Reading an antibody interface on a carrier domain

The surface covered here is a mostly helical patch of a carrier domain-containing protein from the PVC group, with hydrophobic side chains set among acidic and polar ones. The binder is an antibody Fv. Every structure and binding outcome below is a computer prediction, with no experiment behind it.

Target: MDENIEQQIKEMIVERLFLKIKPQDMENDKGLIDVYGIDSFNIMEIVVGLEELYGITIKPGEFKLSNFKTVGTIAEFVRSKKK

Starting design: VH: QVQLQQSGAELVKPGASVKLSCKASGYSFTLDNVYWVKQRPGQGLEWIGEIWVLRALANFNEKFKSKATLTVDKSSSTAYMQLSSLTSEDSAVYYCTRGIIFLYWGQGTLVTVSA VL: DIQMTQSPASLSVSVGETVTITCRASENIIDELAWYQQKQGKSPQLLVYAADILADGVPSRFSGSGSGTQYSLKINSLQSEDFGSYYCQHDYTDYVTFGGGTKLEIK

A model of the two together, with the target as the first chain:
Amino acid sequence: MDENIEQQIKEMIVERLFLKIKPQDMENDKGLIDVYGIDSFNIMEIVVGLEELYGITIKPGEFKLSNFKTVGTIAEFVRSKKK
Amino acid sequence: QVQLQQSGAELVKPGASVKLSCKASGYSFTLDNVYWVKQRPGQGLEWIGEIWVLRALANFNEKFKSKATLTVDKSSSTAYMQLSSLTSEDSAVYYCTRGIIFLYWGQGTLVTVSA
Amino acid sequence: DIQMTQSPASLSVSVGETVTITCRASENIIDELAWYQQKQGKSPQLLVYAADILADGVPSRFSGSGSGTQYSLKINSLQSEDFGSYYCQHDYTDYVTFGGGTKLEIK
């Protein structure tokens, strides 16, 4: 479960947003918006994808850049939400 | 081409309520998080609250929790804010904005509370 | 709640000068800070997010810096269209807080 969260998130992002890069080419610590050019609107699509993938519930106050800046911060957020 | 079109200026009496609208276009409204911001004349910006459109779940600045009600109409891609029990302190321009960073803003709605 | 102290409150400068505006948070906000420009009668416009990342279309004469509790917006070689009000903003907690603003006026 926890060992592969980052890879699962990369795969979900690439598939859900139709990115032209391979999941293995995404780095955990690079900005989704400023490095990978993911539109800020697509961050909300990532939120939905995380809820579907992990069965978690994300609250309005949690929609903030500190949680969704990078694959790494998303993974930490997901780990904090899992039961 | 993302646009947030806000409703027109309101002149209202103390004690009344007003309902402001923010109509979205050019993006997927149902996945959005809409924020509302107050600006009194000659003053700074003050966050009122936010609503996650998909689940109609709101989060408020405590100062505005009893003043503002946030709702959405998914079919018209419109977010609403109702302000209740109006006083002169509620006279301000009210903005809507959206997303995880506030890149796009509505043009603002002027509310004037006058006896 | 995290307090944001923005300074100066106003500044009178000439075109071509370099301006620095500061924002101090009451707690570490871990670079979760944005800067906005607001021209009179207009909506705010995003300049910088995540402390130092320029929004698309913002001229390179604008730059953000800082960490922890101390953040700055710098405007190099000020141009006539840069006059207006500037606000910092954090969203580190589940609240959003703006600084008090800086009014930038022509000398």

Binder residues are marked VH or VL and numbered sequentially along each chain. Unmarked residues belong to the target. Each candidate is built from, and compared with, the best design so far, called the working design.

VH R55 forms a salt bridge with E51, and VH I101 rests against S40 and L65. Is a candidate with VH R55K and VH I101V predicted to bind about as well as the starting design? No, far worse, and it has no reliable pose. Both replacements preserve the general chemistry but shorten the side chain, so reach may matter.

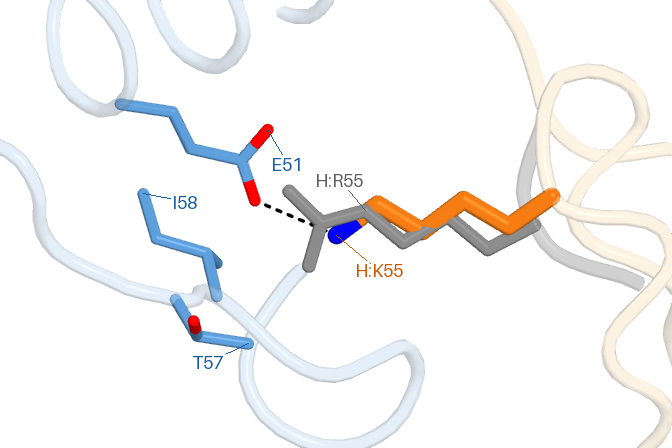
VH R55K near E51, T57 and I58, with the old side chain gray, the new one orange and target residues blue. Throughout, dashed lines are the polar contacts of just the one model drawn; only those that persist from model to model count as bonds in the text.

VH N33 lies against M44 and F63, while VL D91 grazes K64 and L65. Would VH N33Y with VL D91E boost predicted affinity? No, it falls sharply, and the model cannot place the binder with confidence. Crowding by the tyrosine or an ill-placed carboxylate could be responsible.

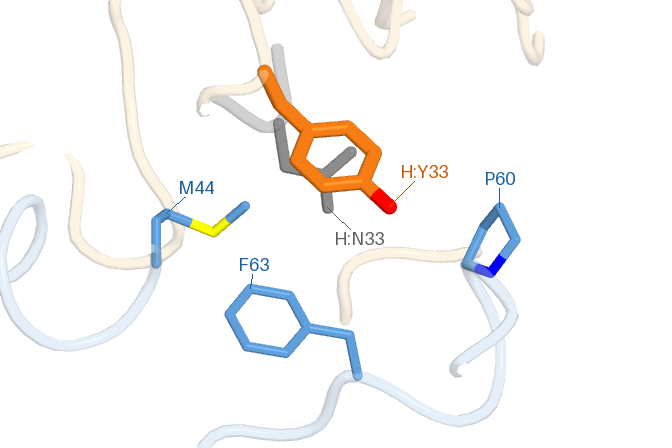
VH N33Y beside M44, P60 and F63.

VH W52 touches V47, E51, P60 and F63. Is VH W52Y likely to reinforce the interaction? Yes, predicted binding improves. The tyrosine keeps P60 and F63, trades V47 for I58 and hydrogen-bonds to E51. A smaller ring tipped with a hydroxyl seems to suit this border between greasy and acidic surface. The candidate becomes the working design.

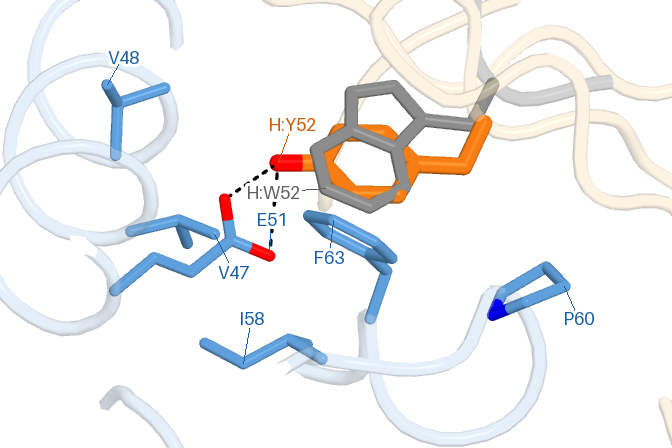
VH W52Y among V47, E51, I58, P60 and F63.

VH E50 leans on P60, and VL E32 touches L65 and S66, hydrogen-bonding to the S66 backbone. True or false: predicted binding stays level with VH E50W and VL E32Y? False, it is far worse, with no dependable pose. Either large ring might overfill its site.

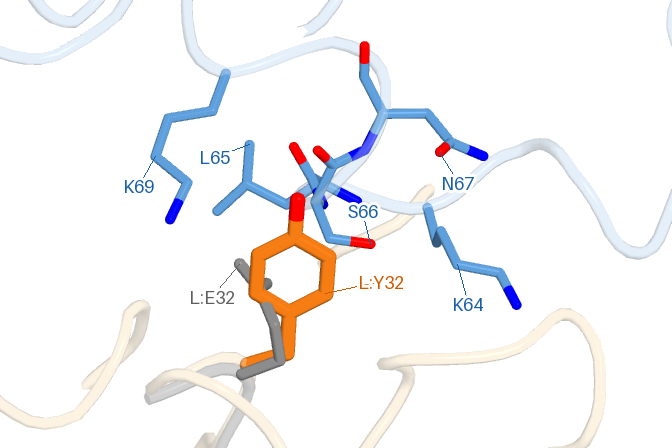
VL E32Y near L65 and S66, overlaid on the earlier design's pose.

VH D32 only brushes M44, as VL T93 does G61 and K64. Would VH D32K with VL T93L raise computed affinity? No, it drops steeply and the pose becomes uncertain. Such faint original contacts do not explain the loss.

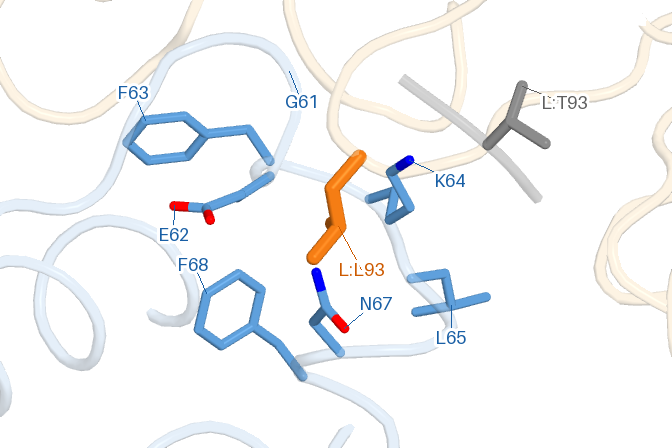
VL T93L near G61 and K64, overlaid on the earlier design's pose.

VH Y52 bonds to E51 and contacts I58, P60 and F63, while VH L54 skims V48 and E51. Are VH Y52R and VH L54Y likely to strengthen the interaction? No, it is predicted to weaken greatly, and no convincing pose emerges. Arginine could pair with E51 but may be a poor substitute for a ring against F63. The added bulk at VH 54 is also suspect.

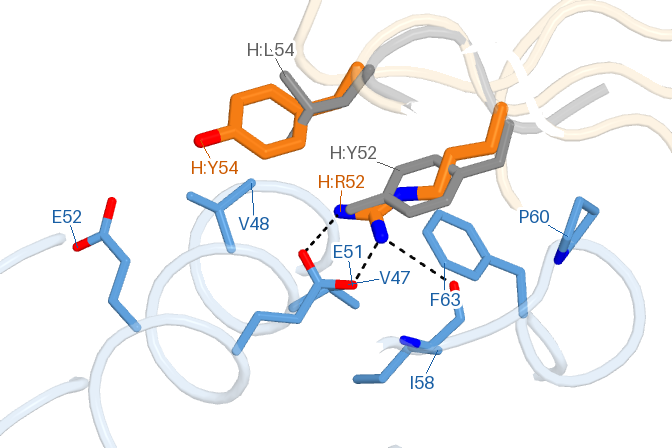
VH Y52R and VH L54Y near V48, E51, I58 and F63.

VH N33 now rests on F63, and VL D91 still grazes K64 and L65. Do VH N33V and VL D91Q leave predicted binding about the same? No, it improves. Valine keeps the F63 contact, while glutamine touches K64 and hydrogen-bonds to the F63 backbone. VH R98 also gains a bond to S40, though a few contacts elsewhere lapse. A compact nonpolar group plausibly suits the phenyl ring, and an amide can donate a hydrogen bond where a carboxylate cannot. Their separate effects are unknown, and both are carried forward.

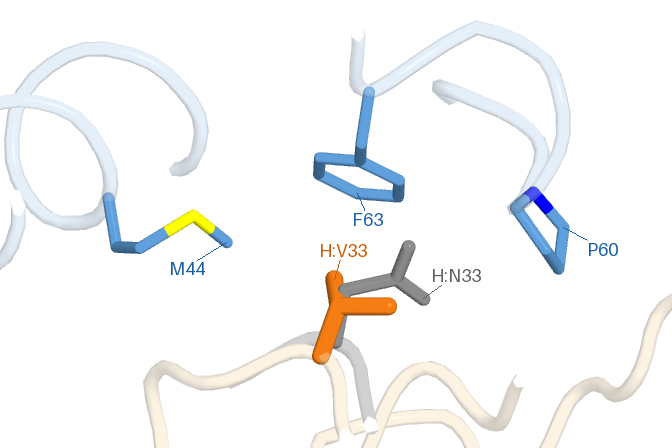
VH N33V beside M44, P60 and F63.

VH I100 nestles among S40, I43, F63, K64, L65 and F68, and VL D94 touches G61. True or false: VH I100R with VL D94S lifts predicted affinity? False, it plunges, leaving no trustworthy pose. Pushing a charge into that largely hydrophobic pocket is the likelier cause, though neither replacement is tried alone.

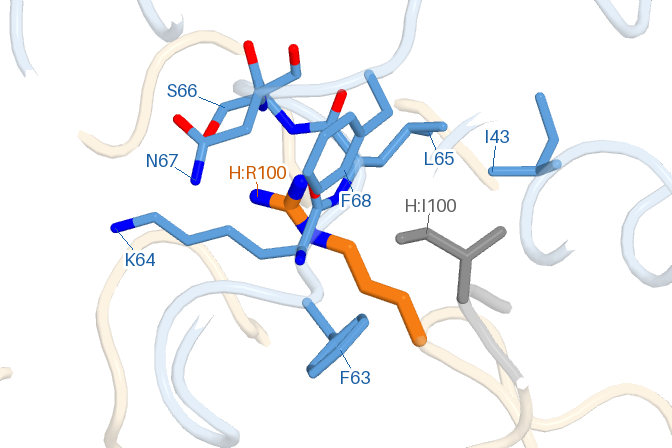
VH I100R near I43, F63, L65 and F68, overlaid on the earlier design's pose.

VL Y49, a framework residue, lies against L65. Is VL Y49F likely to reinforce the interaction? No, predicted binding is about unchanged. Phenylalanine keeps L65 and adds I33, suggesting that the hydroxyl is dispensable. The working design retains tyrosine.

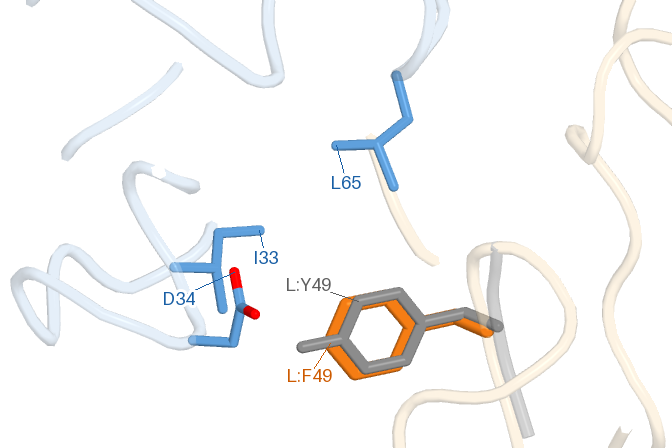
VL Y49F beside I33, D34 and L65.

VH R98 bonds to S40 and lies against F41, while VL D94 touches G61. Is a candidate with VH R98K and VL D94W expected to match the working design? No, it is predicted to bind worse. Lysine loses the S40 bond and hardly reaches F41, and tryptophan still touches only G61. The bond from VL Q91 to F63 also disappears. Arginine's flat, hydrogen-bonding tip may fit here better than an amine.

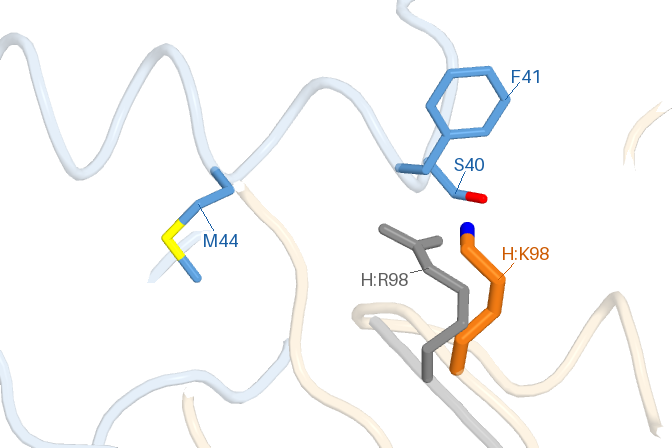
VH R98K near S40, F41 and M44.

VH R55 pairs with E51, VH L57 touches P60, and VL I53 touches D34. Would VH R55H, VH L57T and VL I53L together boost predicted affinity? Yes, it rises. Histidine hydrogen-bonds to E51, and the other two keep their partners. A salt bridge at VH 55 thus seems unnecessary, but such similar contacts do not reveal which replacement helps. All three join the working design.

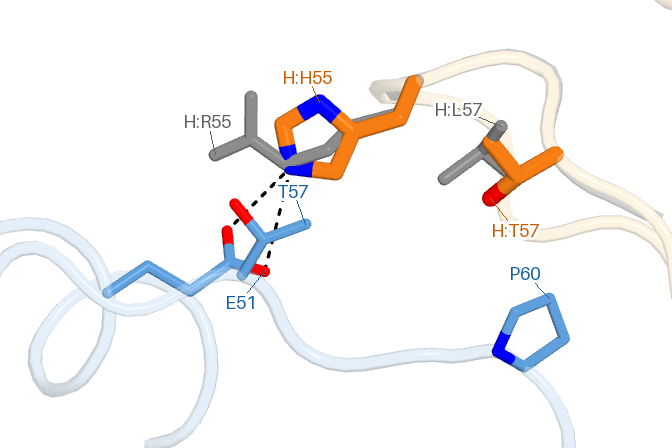
VH R55H and VH L57T near the target's E51, T57 and P60.

VH H55 bonds to E51, and VL E32 touches L65 and S66, bonding to the S66 backbone. Are VH H55Y and VL E32H likely to tighten the interaction? No, predicted binding is much weaker. Both keep those contacts, and the new tyrosine adds I58. However, VH Y52 loses its E51 bond and VH E50 leaves P60, so the larger ring may displace its neighbors.

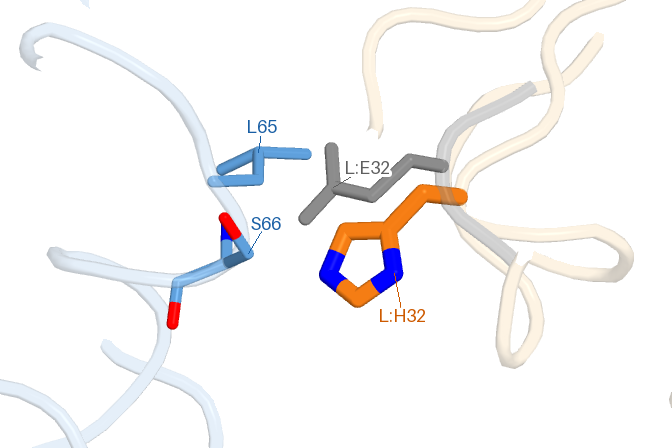
VL E32H beside L65 and S66.

VH R98 engages S40 and F41, VL E32 holds L65 and S66, and VL Y49 touches L65. True or false: VH R98Y, VL E32D and VL Y49L leave predicted binding about equal? False, it is far worse. Tyrosine keeps F41 but loses S40, and leucine keeps L65. The shorter aspartate bonds to S66 but gives up its backbone and the L65 contact. These lost links may add up.

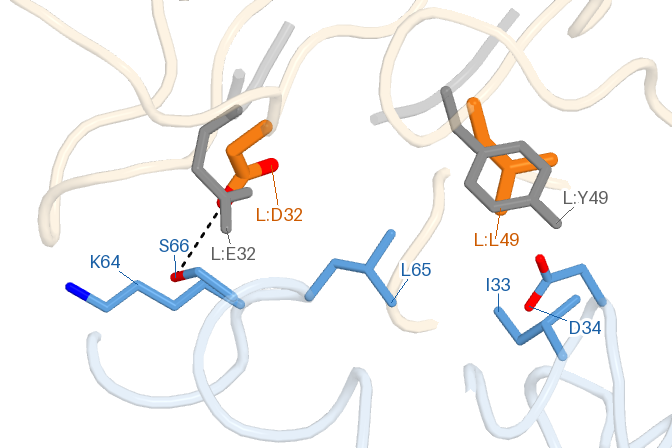
VL E32D and VL Y49L near I33, D34, L65 and S66.

VL Y49 still rests on L65. Would VL Y49R increase computed affinity? No, it decreases. Arginine touches I33 and forms a salt bridge with D34, but it leaves L65, and VL E32 loses its bond to the S66 backbone. The new charge pair apparently cannot repay those losses.

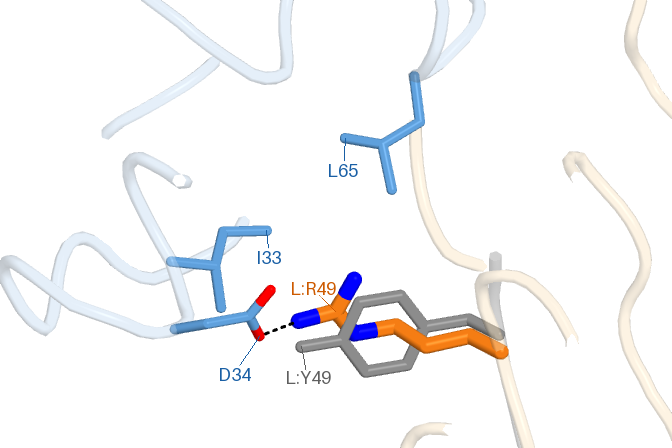
VL Y49R beside I33, D34 and L65.

VH H55 bonds to E51, and VL Q91 to the F63 backbone. Are VH H55T and VL Q91I likely to reinforce the interaction? No, the prediction is far worse, without a credible pose. Threonine may be too short to reach E51, and isoleucine's side chain cannot hydrogen-bond.

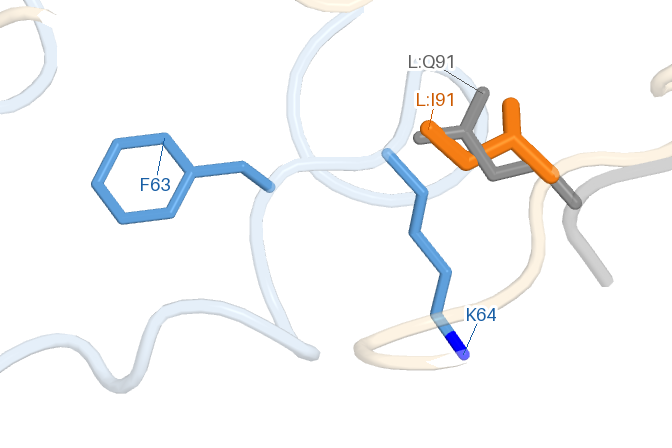
VL Q91I near F63 and K64, overlaid on the earlier design's pose.

VL Y49 touches L65, VL L53 touches D34, and the backbone of VL Y92 bonds to K64. Do VL Y49P, VL L53V and VL Y92D leave predicted binding about level? No, it is much poorer. Proline and valine make no lasting contact, and aspartate only skims G61 and K64. Although VL T93 gains a bond to K64, the smaller side chains probably loosen the light chain's hold.

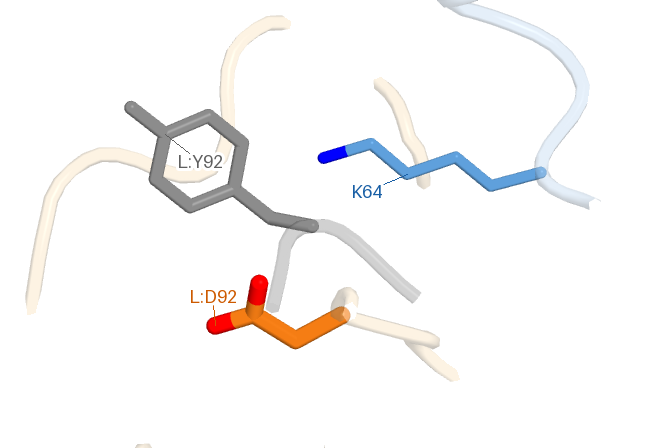
VL Y92D beside K64.

VH L31 lies against E45 and V48, while VH L103 has no consistent target contact. Would VH L31I with VH L103D boost predicted affinity? Yes, it goes up. Isoleucine keeps both partners and adds M44, and aspartate hydrogen-bonds to S40. Closer hydrophobic packing and the new polar link could each contribute. Both are kept.

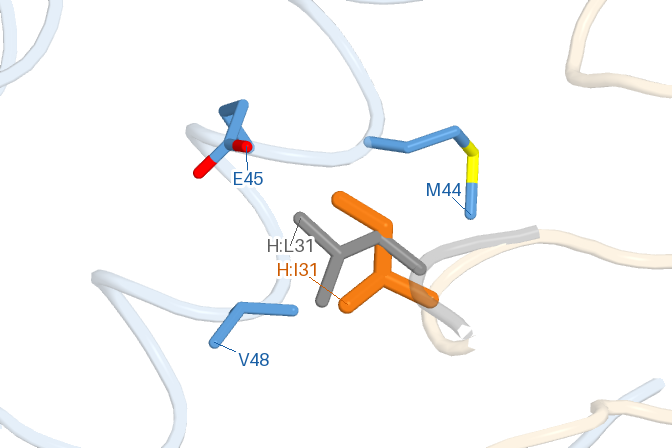
VH L31I beside M44, E45 and V48.

That candidate is the best overall, predicted to bind far better than the starting design and with a confidently modelled interface. It carries L31I, N33V, W52Y, R55H, L57T and L103D in VH, and I53L and D91Q in VL.

Final design: VH: QVQLQQSGAELVKPGASVKLSCKASGYSFTIDVVYWVKQRPGQGLEWIGEIYVLHATANFNEKFKSKATLTVDKSSSTAYMQLSSLTSEDSAVYYCTRGIIFDYWGQGTLVTVSA VL: DIQMTQSPASLSVSVGETVTITCRASENIIDELAWYQQKQGKSPQLLVYAADLLADGVPSRFSGSGSGTQYSLKINSLQSEDFGSYYCQHQYTDYVTFGGGTKLEIK

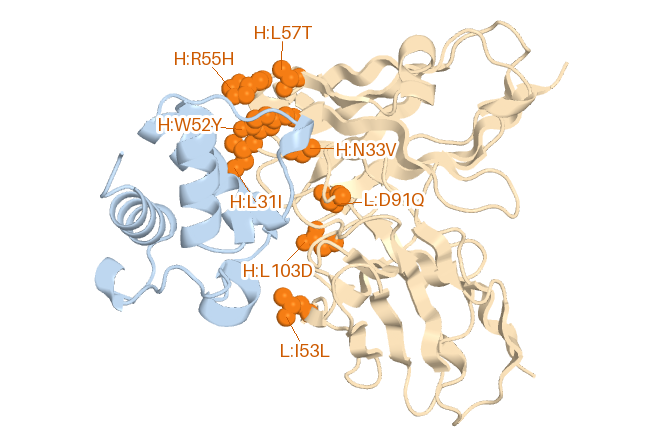
The final complex, with the target pale blue, the binder pale orange and side chains that differ from the start as orange spheres.

The predictions favor a hydrophobic center: isoleucine at VH 100 against I43, F63, L65 and F68, valine at VH 33 on F63, isoleucine at VH 31 by M44 and V48, and an aromatic ring at VL 49 on L65. Around it they favor hydrogen bonds, from VH Y52 and VH H55 to E51, VH R98 and VH D103 to S40, VH Y35 and VL Q91 to the F63 backbone, and VL E32 to S66. They disfavor charge in the central pocket, large rings replacing smaller side chains, shortening that breaks a contact, and trading L65 packing for a salt bridge. Most of these preferences come from combined replacements, so the evidence is clearest at VH 52 and VL 49, which are each tested alone.